Biochemist: The target is bacterial L-rhamnose mutarotase: MTKRYTMALDLKDDPTLIAEYEKFHQAVWPEIQKSIKDAGIEVMEIYRWENRLFMIMETTEDFSFEKKAAMDAANPKVREWEDLMWTYQQGLPGVPEGEKWQVMNKIFEL
The starting nanobody, numbered sequentially along its chain, is: QVQLQESGGGLVQPGGSLRLSCAASGTDFDKSAMGWYRQAPGKERELVASILPSGFTFYAESVEGRFTISRDNVKNTLYLQMNSLKPEDTAMYYCRDLKYLSWGQGTQVTVSS

Folding the sequences together gives this model.
Amino acid sequence: MTKRYTMALDLKDDPTLIAEYEKFHQAVWPEIQKSIKDAGIEVMEIYRWENRLFMIMETTEDFSFEKKAAMDAANPKVREWEDLMWTYQQGLPGVPEGEKWQVMNKIFEL
Amino acid sequence: QVQLQESGGGLVQPGGSLRLSCAASGTDFDKSAMGWYRQAPGKERELVASILPSGFTFYAESVEGRFTISRDNVKNTLYLQMNSLKPEDTAMYYCRDLKYLSWGQGTQVTVSS
């Protein structure tokens, strides 16, 4: 069975930067796509409303955020991509500086 | 308050070169990602090149190999070396601080014979 995660993050509220962010996601670097798949992420979708982002991930059962973080820390291309993305992103209100995507809690299921 | 002042624009023939400069003040320049943008008449501003605090650079496909972005963190100055200029490069060029979302006033580059 797969695991599902939902996560939130903001973009800087600037139309030019938002458009650039979306353009980068039309051609995500092959090394980044590989790193995502290697971590056990089978589905990743990112949605935007105004400057708010919402991500859905579906993963293998053995996926863990700890293992992905270790893989990312050892991958220079992921570090470059994350630094580039941070140019466009900003943390949610109340989140400690430097923290990015926040895992959301499910509050209802039909 | 961040202030950005571009200079170095002008009229040049196809194949020529120009070097743009952007003097920054009121910012943590060495901690800001910086970008050059351009706007041709009737078009929206588009990213030309950017440089991260780490030194990583990114170029629009239309200018890659011809333009070089660089920065001098001592002088708080951003540069754009523009080589092999084409008529399509004609535009108002803007400097931008991407951390504080500030624009410069622009410098005109005109490439014509």

Structural biologist: All structures and outcomes here are computed predictions, not measurements.

Biochemist: What's your best estimate: do R96F and L101W together, in the binder's CDR3, strengthen, weaken or preserve binding?

Structural biologist: They weaken it greatly, by this estimate. R96 forms a salt bridge with the target's D14, and L101 rests against the target's L17. With both aromatics, the binder cannot be placed reliably. Lost charge or added bulk could be responsible, but the edits can't be separated.

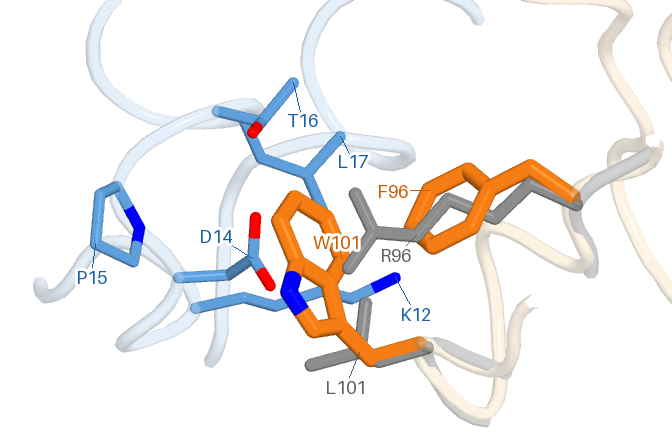
R96F and L101W laid onto the earlier pose, with old side chains gray, new ones orange, and target residues, including D14 and L17, blue. Only one of the repeated predictions is pictured each time, with dashes for its possible hydrogen bonds; some don't hold up in repeat predictions, and the text doesn't count them.

Biochemist: Does F56Y, in CDR2, make this a better binder?

Structural biologist: No, a much worse one, as modelled. F56 lies against the target's W29 and E80, while the tyrosine variant has no dependable placement. The added hydroxyl may be hard to accommodate there.

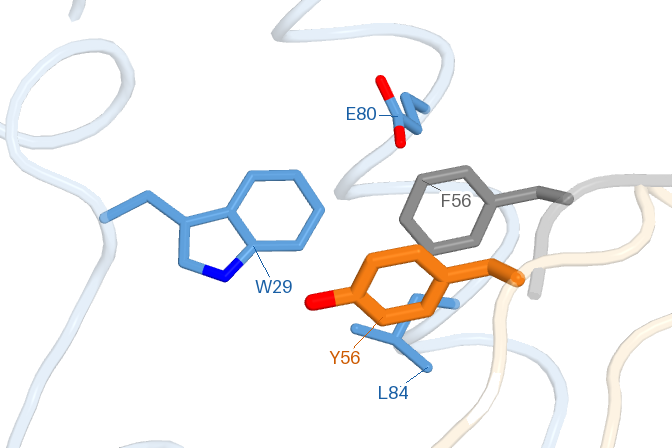
F56Y with target residues W29, E80 and L84.

Biochemist: Is complex formation favored or disfavored by L101M?

Structural biologist: Strongly disfavored, in the prediction. Leucine meets the target's L17, but with methionine the complex is too uncertain to read. Being hydrophobic is apparently not enough, so leucine's branched shape may matter.

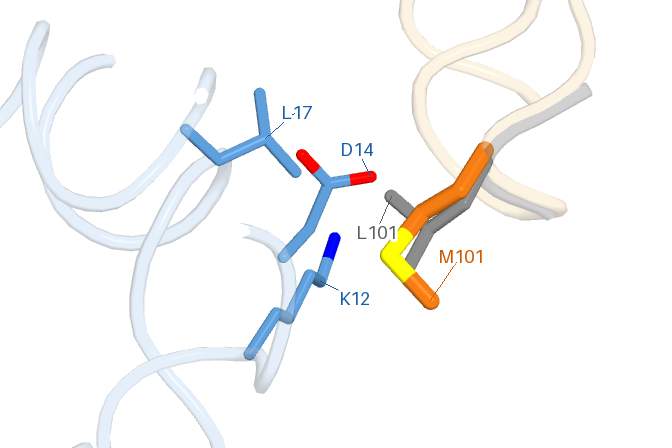
L101M with target residues K12, D14 and L17.

Biochemist: What's the binding verdict on F56I?

Structural biologist: Indifferent: no real predicted change, so the baseline keeps F56. Isoleucine retains the contact with the target's E80 and gives up W29, suggesting that an aromatic ring is not essential here.

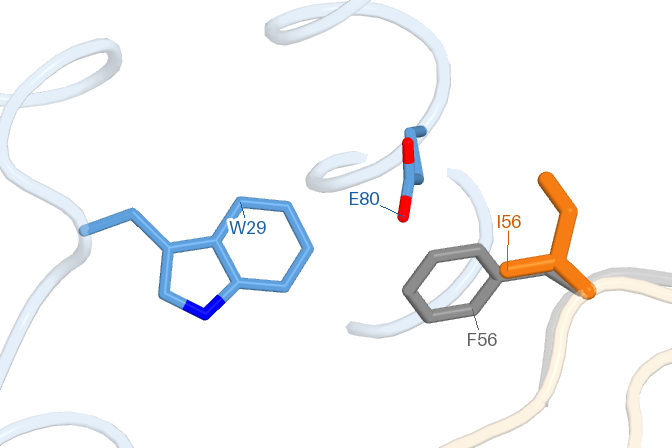
F56I with target residues W29 and E80.

Biochemist: Is L101Y predicted to strengthen or weaken binding?

Structural biologist: To weaken it sharply. Leucine's nonpolar contact with the target's L17 gives way to an unresolved binding arrangement. Like methionine, tyrosine may be the wrong shape for this spot.

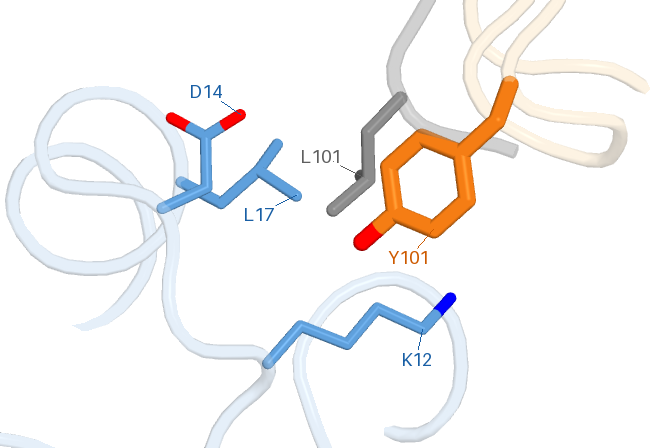
L101Y with target residues K12, D14 and L17.

Biochemist: Is R96K an upgrade or a downgrade?

Structural biologist: A predicted upgrade, and it enters the baseline. Lysine keeps arginine's salt bridge to the target's D14 and adds contact with L17. Its slimmer end probably supplies the charge while letting its hydrocarbon stem settle against that leucine.

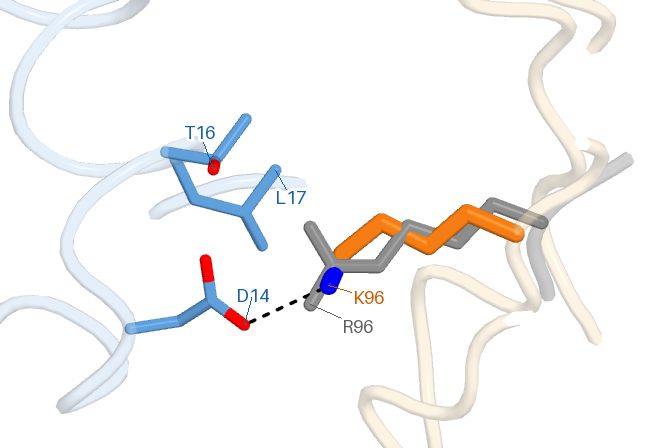
R96K with target residues D14, T16 and L17.

Biochemist: How do you estimate L52N and F56L, both in CDR2, affect binding?

Structural biologist: They weaken it greatly, by this estimate. In the baseline, L52 touches the target's D83 and L84, and F56 touches W29 and E80. The variant finds no convincing position. Polar asparagine may suit L84 poorly, but either edit could be responsible.

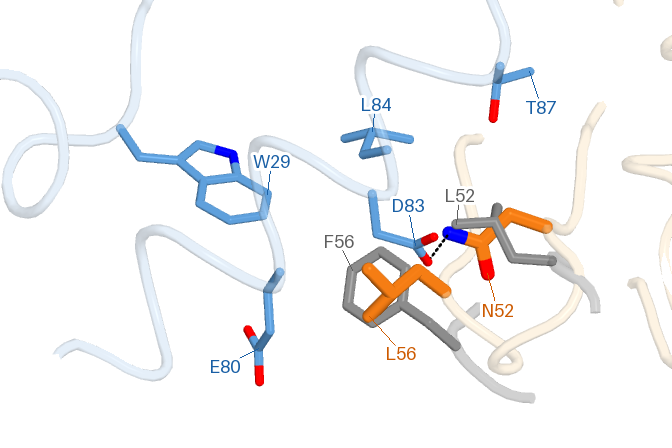
L52N and F56L with target residues W29, E80, D83, L84 and T87.

Biochemist: Do F56P and K96H make a better binder?

Structural biologist: No, a far worse one, as predicted, with no trustworthy complex to inspect. Proline constrains the backbone where F56 meets the target's W29 and E80. Histidine, shorter and mostly neutral, is an unlikely substitute for lysine against D14 and L17. Neither edit is isolated.

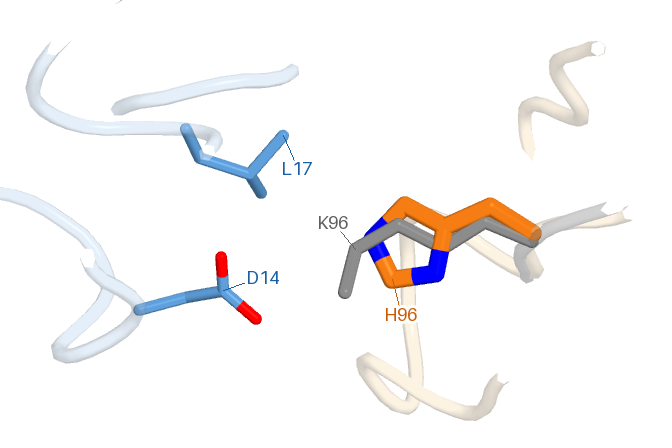
K96H laid onto the earlier pose, with target residues D14 and L17.

Biochemist: Is complex formation favored or disfavored by L98M with K99E, in CDR3?

Structural biologist: Favored, in the prediction, and both join the baseline. Methionine keeps leucine's backbone hydrogen bond to the target's K12 and its contact with T87, and also reaches Y88. K99 only grazes the like-charged K12, whereas E99 forms a salt bridge with it. The binder's F56 also gains the target's L84. Both edits look helpful, though this round can't divide the credit.

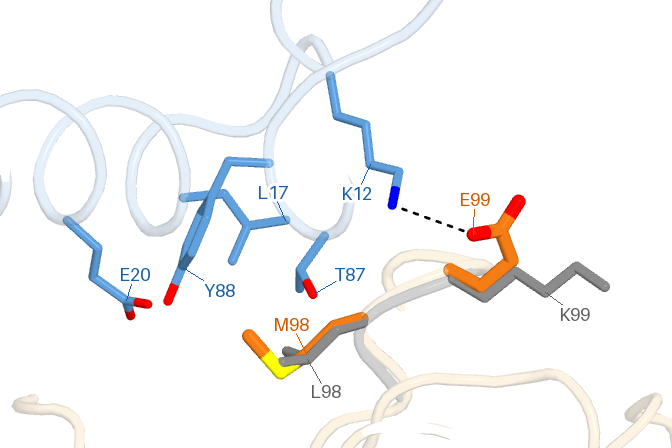
L98M and K99E with target residues K12, T87 and Y88.

Biochemist: What's the verdict on A33T, in CDR1?

Structural biologist: Indifferent: predicted binding hardly moves, and A33 stays. Threonine keeps alanine's contact with the target's T87 and adds a hydrogen bond to it. Meanwhile, the binder's F56 loses L84 and M98 loses its backbone bond to K12, perhaps offsetting the gain.

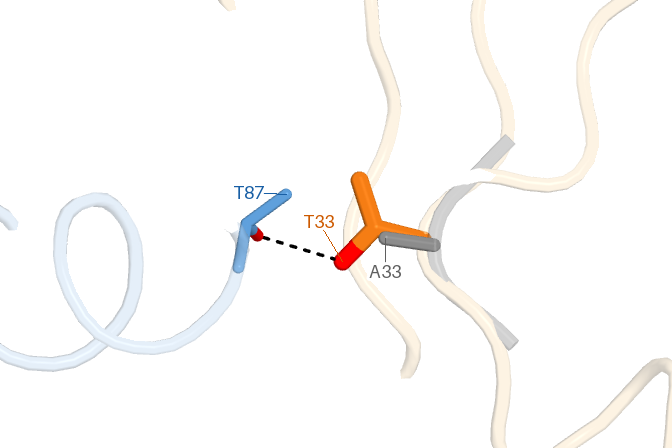
A33T with target residue T87.

Biochemist: Is L52V predicted to strengthen or weaken binding?

Structural biologist: To strengthen it, so the baseline takes V52. Valine still touches the target's D83 but leaves L84, which the binder's F58 now contacts. The smaller side chain may make room for that ring. The gain comes despite M98 losing its backbone bond to the target's K12.

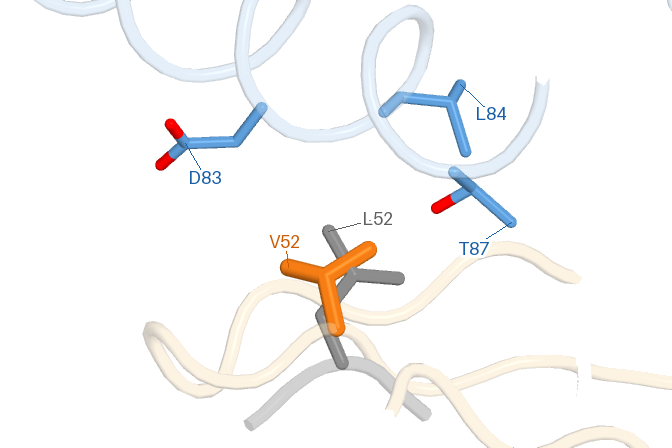
L52V with target residues D83, L84 and T87.

Biochemist: On this baseline, is F56Y an upgrade or a downgrade?

Structural biologist: A large predicted downgrade again, this time with readable contacts. Tyrosine keeps the target's W29 and L84 but trades E80 for F24, and the binder's F58 loses L84. The hydroxyl may shift the ring and unsettle this hydrophobic cluster.

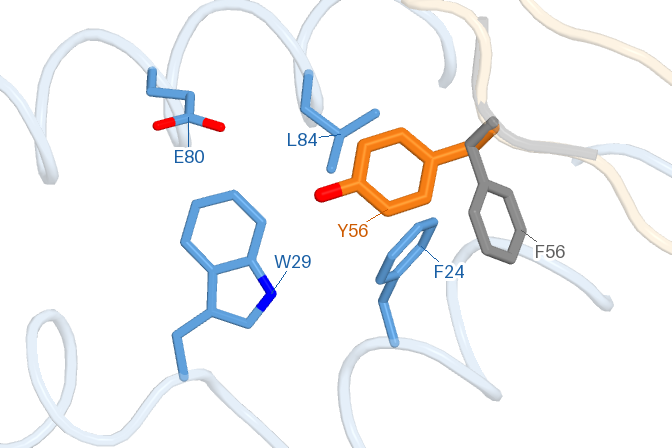
F56Y, the old binder laid onto the new pose, with target residues F24, W29, E80 and L84.

Biochemist: With V52 in place, does A33T strengthen, weaken or preserve binding?

Structural biologist: Preserves it, by this estimate, and alanine remains. Threonine again adds a hydrogen bond to the existing contact with the target's T87, now without losses elsewhere. That bond may merely replace one with water.

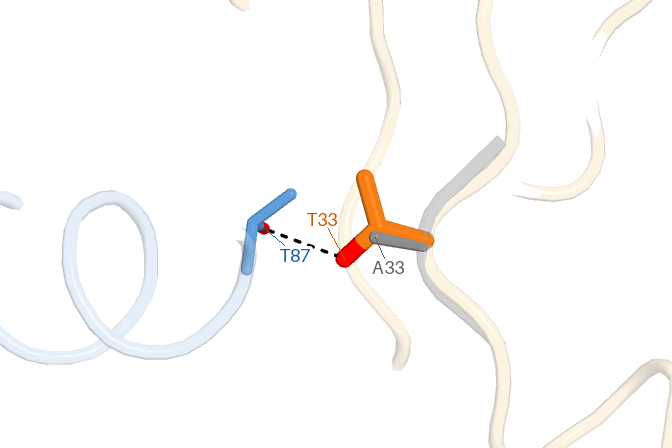
A33T with target residue T87.

Biochemist: Does L101P make a better binder?

Structural biologist: No, a worse one, as modelled. Leucine now touches the target's D14 and L17, while proline just brushes D14. It probably lacks the reach to cover L17, and may constrain the loop.

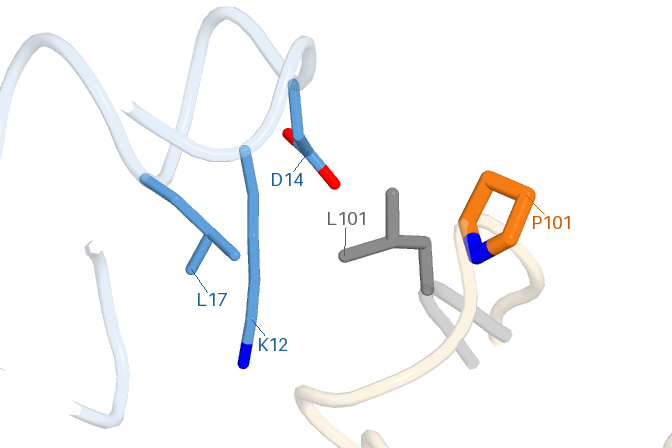
L101P with target residues K12, D14 and L17.

Biochemist: Is complex formation favored or disfavored by A33G?

Structural biologist: Neither; it is predicted to be about the same, so A33 stays. Without the methyl, contact with the target's T87 nearly vanishes, but the binder's V52 picks it up. M98 trades T87 for the target's L17 and regains its backbone bond to K12, while L101 loses L17. These shifts seem to balance.

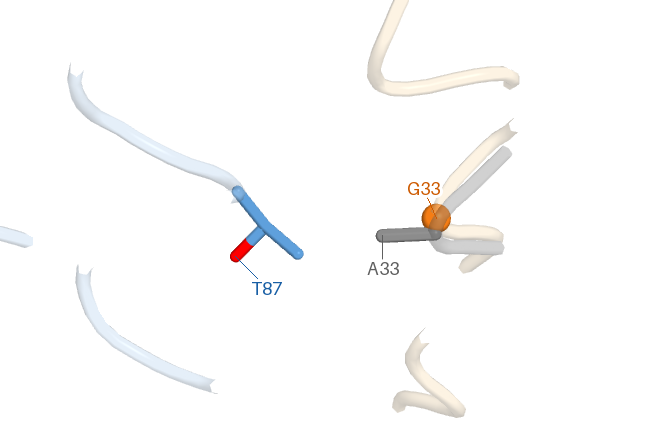
A33G with target residue T87.

Biochemist: What's the verdict on M98L?

Structural biologist: Unfavorable: weaker predicted binding, so M98 stays. Leucine keeps the target's T87 and restores the backbone bond to K12, but loses Y88. With E99 unchanged, this isolates methionine's benefit, probably its longer reach to that aromatic ring.

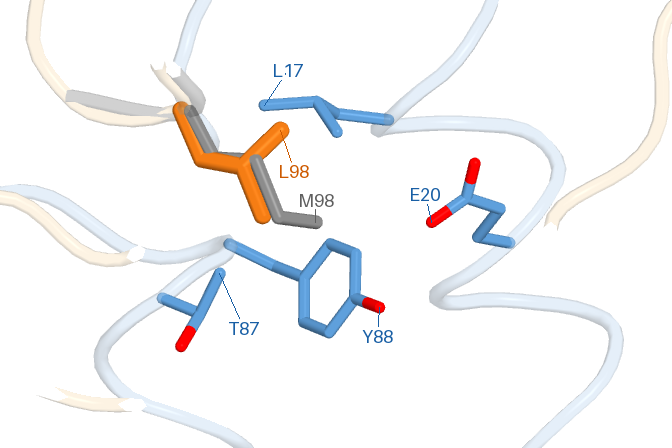
M98L with target residues L17, E20, T87 and Y88.

Biochemist: Which design comes out best?

Structural biologist: The one carrying L52V, R96K, L98M and K99E, predicted to bind far better than the start: QVQLQESGGGLVQPGGSLRLSCAASGTDFDKSAMGWYRQAPGKERELVASIVPSGFTFYAESVEGRFTISRDNVKNTLYLQMNSLKPEDTAMYYCKDMEYLSWGQGTQVTVSS

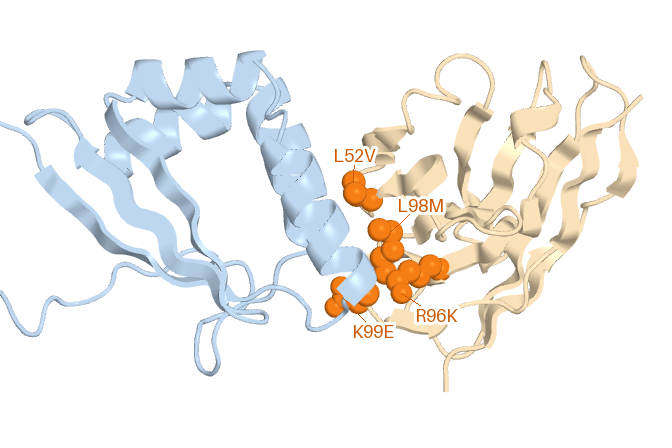
The final complex, target pale blue and binder pale orange, with side chains that differ from the start as orange spheres.

Biochemist: What does this target want from a binder?

Structural biologist: The predictions favor complementary charges beside well-fitted hydrophobic side chains. In CDR3, that means lysine at 96 for the target's D14 and L17, methionine at 98 for T87 and Y88, and leucine at 101 for D14 and L17. Glutamate at 99 pairs with the target's K12, though its benefit is never isolated.

In CDR2, they favor a compact valine at 52 against the target's D83, with F56 and F58 covering its W29, E80, F24 and L84. Isoleucine also serves at 56 in the starting design. The binder's S54 hydrogen-bonds to the target's D83, and framework Y37 and L47 meet E20, with Y37 hydrogen-bonding to it and touching T16. Those positions, like 58, go untested. Position 33 accepts glycine, alanine or threonine.

The predictions argue against tyrosine at 56, leucine at 98, and methionine, tyrosine or proline at 101. Rings at 96, tryptophan at 101, asparagine at 52, and leucine or proline at 56 are suspect, but appear only in paired edits.